Student: The target is a DNA-binding protein from Pseudomonadota.

Target sequence: MSAKKDDSLDLCSIKTFAEMSGVSVEEAINWADSGAIPSMKLADFRMVNLARLRDDLLKGKTEFQPGDYSHV

Starting nanobody binder: QVQLQESGGGLVQPGGSLRLSCAASGFTISKRIMNWVRQAPEKGLEWVSAIWGPEGTVYYKDSVKGRFTVSRDNAKNTLYLQMNSLKPEDAAQYYCAKPGPGGGRMMFYRGQGTQVTVSS

This is the structural model for those sequences.
Amino acid sequence: MSAKKDDSLDLCSIKTFAEMSGVSVEEAINWADSGAIPSMKLADFRMVNLARLRDDLLKGKTEFQPGDYSHV
Amino acid sequence: QVQLQESGGGLVQPGGSLRLSCAASGFTISKRIMNWVRQAPEKGLEWVSAIWGPEGTVYYKDSVKGRFTVSRDNAKNTLYLQMNSLKPEDAAQYYCAKPGPGGGRMMFYRGQGTQVTVSS
Repeated sequence: MSAKKDDSLDLCSIKTFAEMSGVSVEEAINWADSGAIPSMKLADFRMVNLARLRDDLLKGKTEFQPGDYSHV
Repeated sequence: QVQLQESGGGLVQPGGSLRLSCAASGFTISKRIMNWVRQAPEKGLEWVSAIWGPEGTVYYKDSVKGRFTVSRDNAKNTLYLQMNSLKPEDAAQYYCAKPGPGGGRMMFYRGQGTQVTVSS
């Protein structure tokens, strides 16, 4: 039996993801547009789905190509 | 010029420990996503752990959780992987890696790696 409290971020802005990745905002936008990373729109904001990205890393995904996260 | 240089590999017995280092130059590892990956003979590249975000939250593959610890030293621009209770299945070439652009892909840029061998 255990109680866990973990406040890991499940979403972040494209800008924040670019900073964490060490790339330009334009490159992170290109990743989101092409579906190389999991993203979604919330109202007027484009967000990276960090929870999904983490889950796929844990399942062994090591390549992130255009179309991997198509909007379907 | 971005460079990553792994070191600290070697031969250990099962149950032994090693500490790997990843010296970065050409960029600052502070607040960056950094990964440890490994590749054993006849196997593809396997993700091991990552350190994420400004708070430095670390995520581990289940098979290494509790045995491996990632840390970083921002003053030395160096990422570490402390490996305890090593098992034969941990034997591999270990790489640190960062995300970066690659023809529309998010690529993991890595160094030359350091070899970890576990034998009885």

Tutor: The complexes are computed models, and every binding outcome is a prediction rather than a measurement.

Student: The binder's W52 lies against target L50, L53, R54 and L57, while its G100 grazes target V23 and W31. What consequence do W to F at position 52 and G to A at position 100 have for binding?

Tutor: Predicted binding becomes stronger, so this variant becomes the incumbent, the best design so far and the base for further replacements. F52 meets target M20 and R54, A100 keeps the same light contacts, and binder I33 gains target F17. The smaller ring may fit more easily, or alanine may steady the loop, but their effects cannot be separated here.

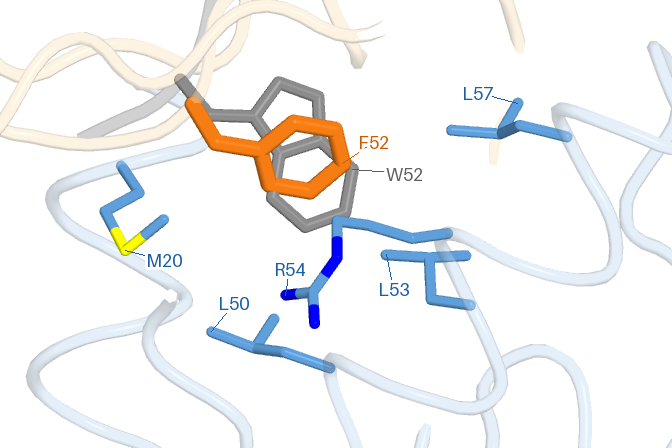
W to F at position 52 near target M20, L50, L53, R54 and L57, with the old side chain gray, the new one orange and target residues blue. Dashes in these pictures mark polar contacts in a single prediction; the discussion ignores those that don't recur across predictions.

Student: Binder F52 rests on target M20 and R54. Is F to L at position 52 an improvement over the incumbent?

Tutor: No, it's a predicted step backward, so F52 stays. Leucine loses target R54 and only brushes M20. It probably lacks the reach and flat face that let a ring lie along an arginine.

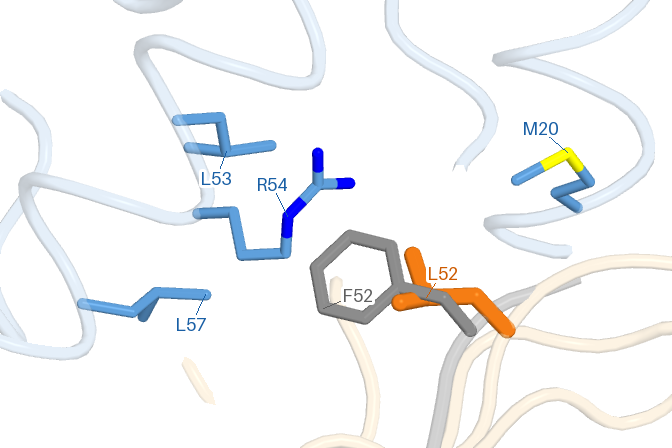
F to L at position 52, with target M20, L53, R54 and L57.

Student: Binder P99 touches target S21, and binder F108 sits against target L57, T62 and F64. What would you anticipate from P to R at position 99 with F to I at position 108?

Tutor: A decline in predicted binding, so neither is kept. R99 reaches target F64, but I108 has no stable contact, and binder I33 loses target F17. Removing a ring from this nonpolar patch and bringing a charge near it could both hurt.

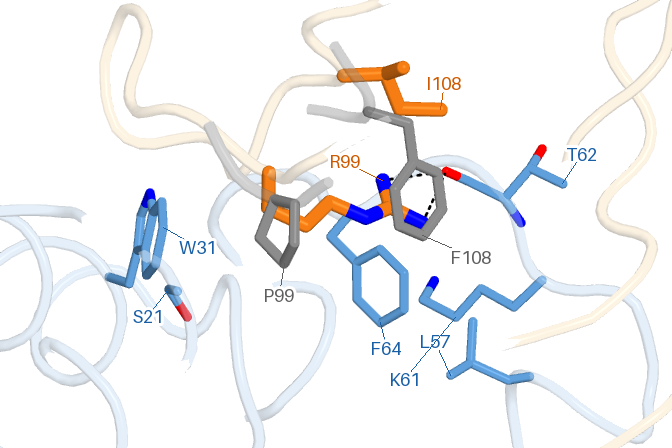
P to R at position 99 and F to I at position 108, with target S21, L57, T62 and F64.

Student: Does P to Y at position 99, replacing the proline beside target S21, strengthen the binder's hold?

Tutor: Yes, it strengthens modelled binding, and Y99 joins the incumbent. Tyrosine still contacts target S21, while binder I33 loses target F17 and binder F108 loses target L57. A ring may fill the space better, though the contacts don't explain the gain.

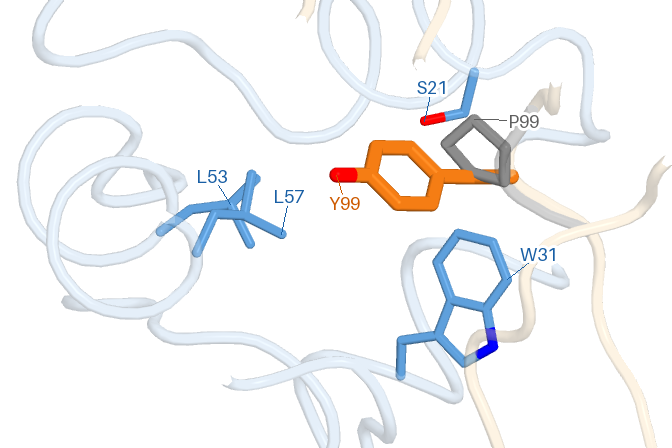
P to Y at position 99, with target S21, W31, L53 and L57.

Student: Binder R105 hydrogen-bonds through its backbone to target W31 and leans on Q65, while binder F108 touches target T62. Would R to I at position 105 with F to M at position 108 make binding worse or better?

Tutor: Neither, by prediction, so the incumbent stands. I105 keeps both contacts and adds target P66, while M108 only skims target L57, T62 and F64. A backbone bond can survive a change of side chain, which may soften the effect.

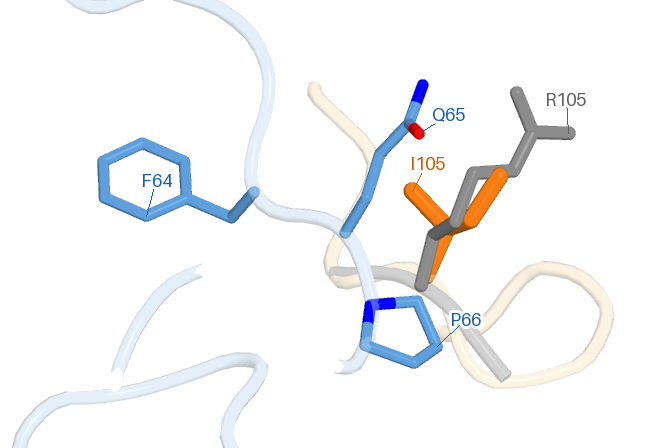
R to I at position 105, with target F64, Q65 and P66.

Student: In CDR1, binder R32 hydrogen-bonds to the backbone of target E19 and touches M20 and G22. How does binding shift, if at all, with R to L at position 32?

Tutor: It shifts upward in the prediction, and L32 is carried forward. Leucine keeps only the contact with target M20. A compact nonpolar side chain probably suits that methionine, and the lost hydrogen bond may be worth little when water competes for it.

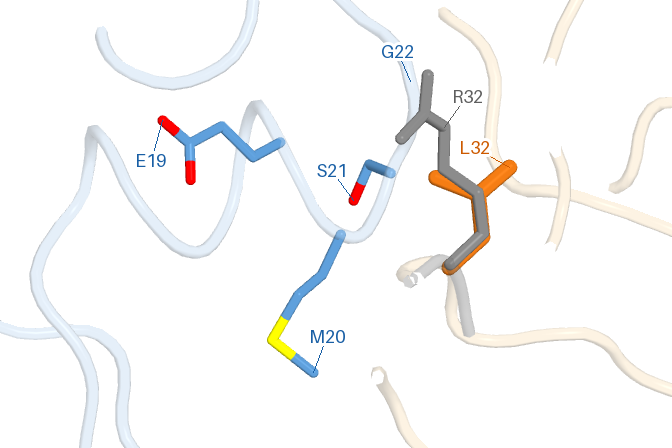
R to L at position 32, with target E19, M20, S21 and G22.

Student: In CDR3, P101 rests on target E27 and W31. Binder M106 nestles among target F17, W31, I37 and F64, with a backbone-to-backbone hydrogen bond to F64. What follows from P to Y at position 101 with M to V at position 106?

Tutor: Predicted binding becomes far weaker, and both are dropped. The model cannot place the binder reliably, so there are no new contacts to describe. Valine may underfill methionine's pocket, or tyrosine may disturb the loop, or both.

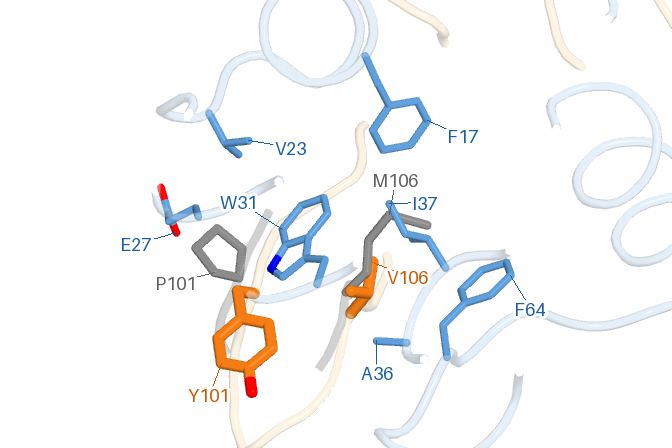
P to Y at position 101 and M to V at position 106, with target F17, E27, W31, I37 and F64.

Student: Binder G53 grazes target M20, and binder M107 has no lasting target contact. Does G to A at position 53 with M to V at position 107 improve on the incumbent?

Tutor: Yes, it's a predicted improvement, and both are kept. Neither position gains a contact, but binder L32 now also meets target S21 and G22. The benefit may be indirect, through loop shape, and neither replacement can claim it alone.

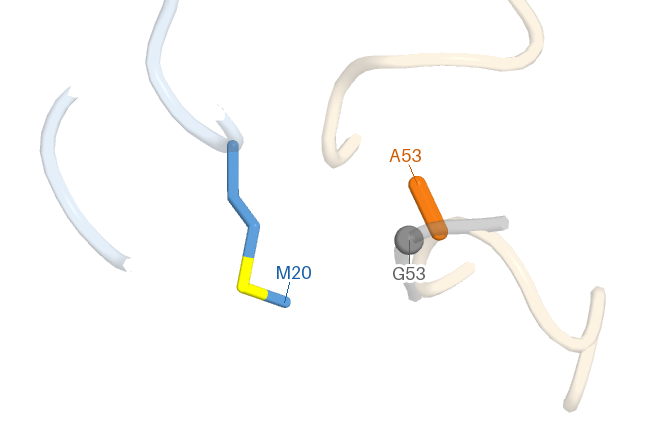
G to A at position 53, with target M20.

Student: Binder P101 still sits against target E27 and W31. What would you expect from P to L at position 101?

Tutor: A decline in computed binding, so proline stays. Leucine touches the same residues, while binder F52 gains target L57 and binder K98 gains target G22. Those contacts don't account for the loss; perhaps proline's rigidity holds CDR3 in a useful shape.

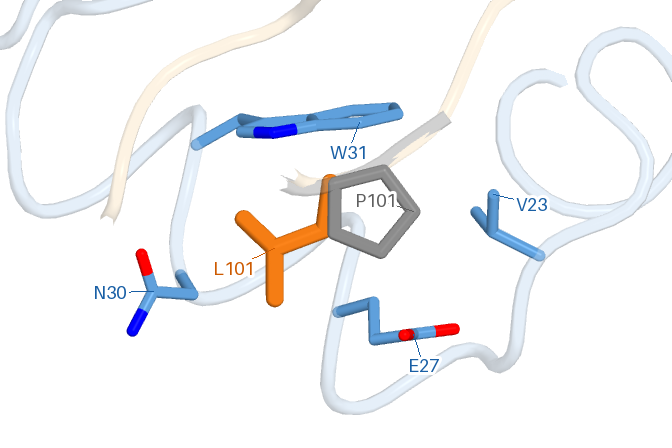
P to L at position 101, with target V23, E27, N30 and W31.

Student: Binder F52 now lies mainly against target R54. Does F to D at position 52 tighten the hold?

Tutor: No, predicted binding stays roughly where it is, and F52 remains. Aspartate forms a salt bridge with target R54. Charge pairing apparently substitutes for the ring's contact, whereas leucine offers neither way of engaging that arginine.

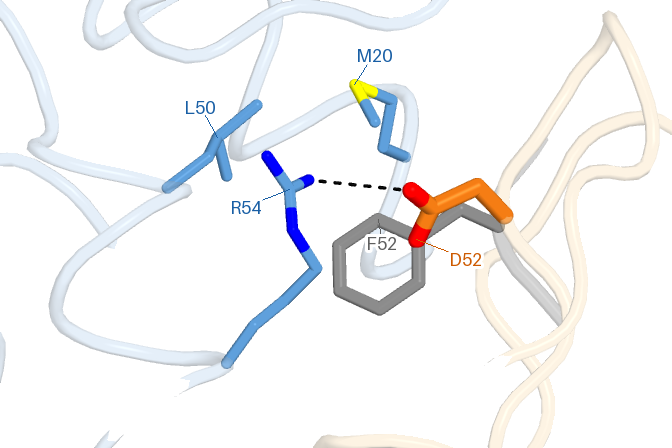
F to D at position 52, with target M20, L50 and R54.

Student: Binder Y99 now makes only glancing contact with target F17, S21, V23, W31, L53 and L57. Would Y to P at position 99 make binding worse or better?

Tutor: Worse, in the prediction, so Y99 stays. Proline settles against target S21. This agrees with the earlier comparison of these residues, and suggests that light contacts spread around a large ring can add up.

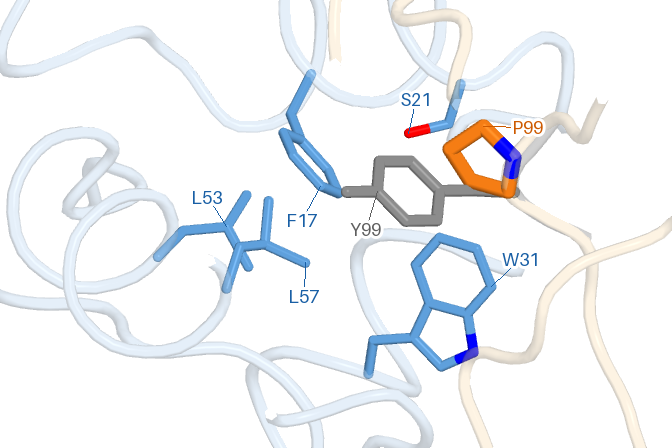
Y to P at position 99, with target F17, S21, W31, L53 and L57.

Student: Binder R105 has its backbone bond to target W31 and its contact with Q65. Can you tell me how binding shifts with R to I at position 105 alone?

Tutor: Predicted binding shifts downward, and arginine is retained. Isoleucine preserves both contacts, so they leave the loss unexplained. The earlier neutral variant also carries M108 and builds on a different incumbent, and either difference could matter.

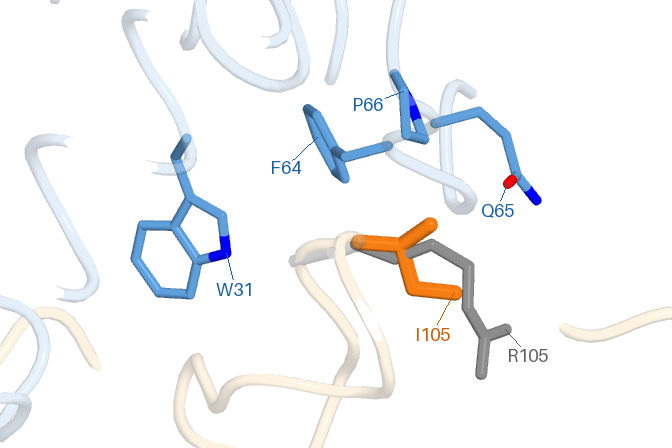
R to I at position 105, with target W31, F64, Q65 and P66.

Student: Binder M106 occupies the space among target F17, W31, I37 and F64. What consequence does M to I at position 106 have?

Tutor: Modelled binding becomes far weaker, so methionine stays. Isoleucine keeps the backbone bond and most contacts, gaining target A36 but losing F17. The pocket seems to need a long, flexible chain. Isoleucine and valine both branch near the backbone and reach less far.

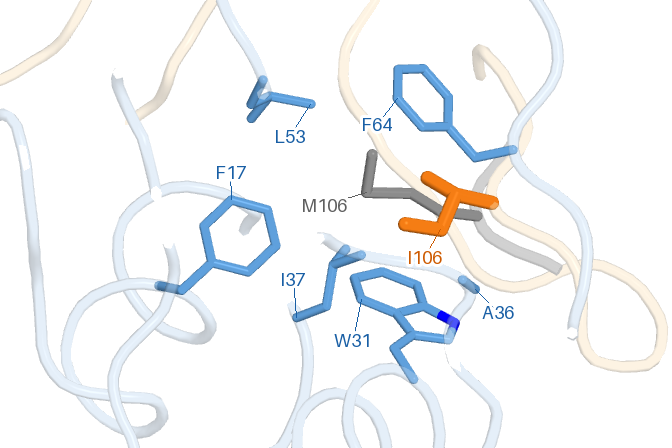
M to I at position 106, with target F17, W31, A36, I37 and F64.

Student: In CDR2, T57 just brushes target S8. Is T to H at position 57 an improvement over the incumbent?

Tutor: No, it's predicted to be on par, and T57 remains. Histidine touches target D7 and hydrogen-bonds to its backbone. This stretch near the target's N-terminus may be too mobile or exposed for the bond to add much.

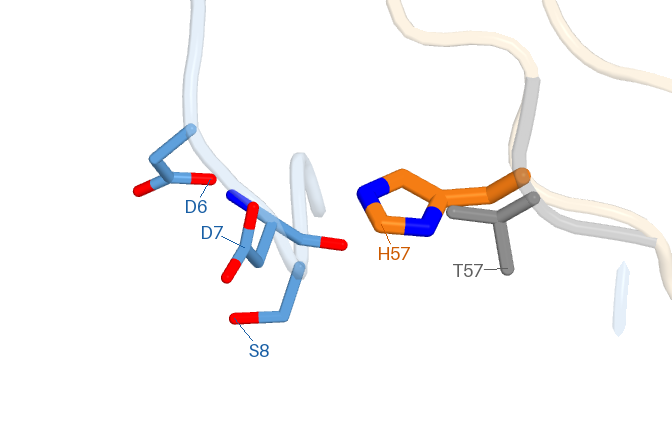
T to H at position 57, with target D6, D7 and S8.

Student: Binder Y99 has its light contacts around target F17 and L53, and binder G104 skims target W31, S34, A36 and P66. What would you anticipate from Y to R at position 99 with G to P at position 104?

Tutor: A predicted decline, so neither is adopted. R99 bonds to the backbone of target T62 and touches F64. P104 makes a backbone hydrogen bond to target S34 and meets P66, and binder K98 gains target G22. Burying a charge or constraining the loop may cost more than these contacts return.

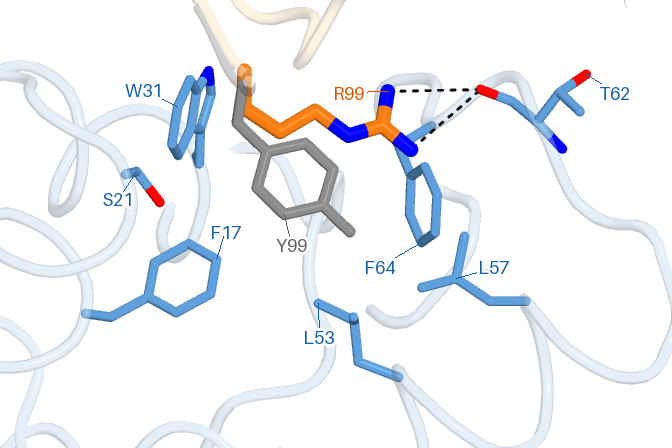
Y to R at position 99, with target F17, W31, L53, T62 and F64.

Student: Binder L32 covers target M20, S21 and G22, and binder F52 meets target R54. Does L to R at position 32 with F to W at position 52 strengthen the hold?

Tutor: No, predicted binding gets weaker, and the incumbent stands. R32 bonds to the backbone of target E19 and keeps G22, but loses M20 and S21. W52 spreads over target M20, L50, L53 and R54. Arginine already ranks below leucine on its own, so tryptophan's share is uncertain.

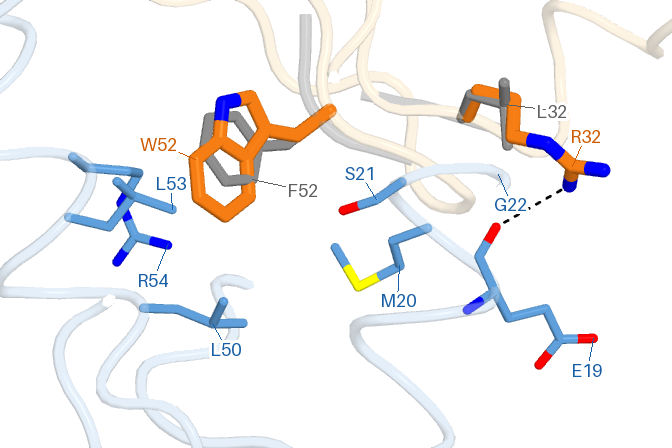
L to R at position 32 and F to W at position 52, with target E19, M20, G22, L50, L53 and R54.

Student: Would L to I at position 32, against that same target stretch from M20 to G22, make binding worse or better?

Tutor: Neither better nor worse in the model, so L32 stays. Isoleucine holds target M20 and S21 but loses G22. Nonpolar character seems to matter more here than exact shape.

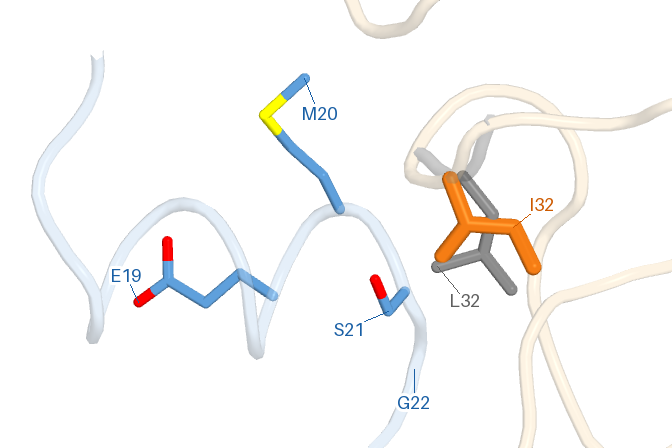
L to I at position 32, with target E19, M20, S21 and G22.

Student: Binder Y99 lightly touches target L53 and its surroundings, and binder A100 grazes target V23 and W31. How does binding shift, if at all, with Y to F at position 99 and A to G at position 100?

Tutor: Predicted binding doesn't shift appreciably, and the incumbent is unchanged. F99 rests on target L53, G100 keeps the faint contacts, and binder P101 loses target W31. Tyrosine's hydroxyl and alanine's methyl both look dispensable, although opposing effects could cancel.

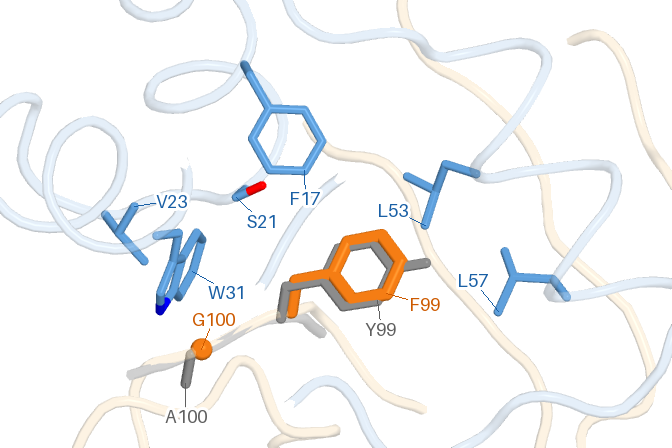
Y to F at position 99 and A to G at position 100, with target F17, V23, W31 and L53.

Student: Which design ranks best overall?

Tutor: The incumbent, which is predicted to bind far better than the start and has a confidently modelled interface. It carries R to L at position 32, W to F at position 52, G to A at position 53, P to Y at position 99, G to A at position 100 and M to V at position 107.

Its sequence: QVQLQESGGGLVQPGGSLRLSCAASGFTISKLIMNWVRQAPEKGLEWVSAIFAPEGTVYYKDSVKGRFTVSRDNAKNTLYLQMNSLKPEDAAQYYCAKYAPGGGRMVFYRGQGTQVTVSS

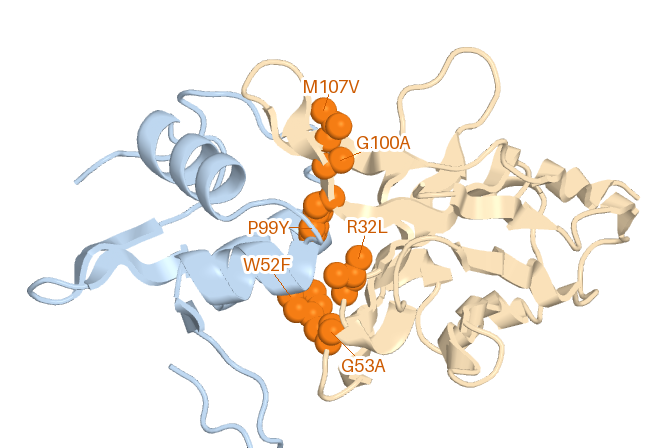
The whole final complex, with the target pale blue, the binder pale orange and side chains that differ from the start as orange spheres.

Student: What does this target want from a binder?

Tutor: The predictions most clearly favor methionine at binder position 106, reaching among target F17, W31, I37 and F64. Elsewhere in CDR3, they favor an aromatic ring at 99, proline at 101 and arginine at 105. Position 32 suits leucine or isoleucine against target M20, and position 52 suits phenylalanine or aspartate, each engaging target R54. The modelled interface also rests on binder I33 against target M20, binder W47 against target L57 and L58, and binder Y59 against target S8 and R54, though no variant tests them.

The predictions disfavor isoleucine at 106 most sharply among single replacements, and valine there is suspect too. They also argue against arginine at 32, leucine at 52 or 101, proline at 99 and isoleucine alone at 105. Arginine at 99 fares poorly as well, but appears only alongside other replacements. Overall, they favor well-fitted nonpolar side chains, and an added hydrogen bond does not reliably bring stronger predicted binding.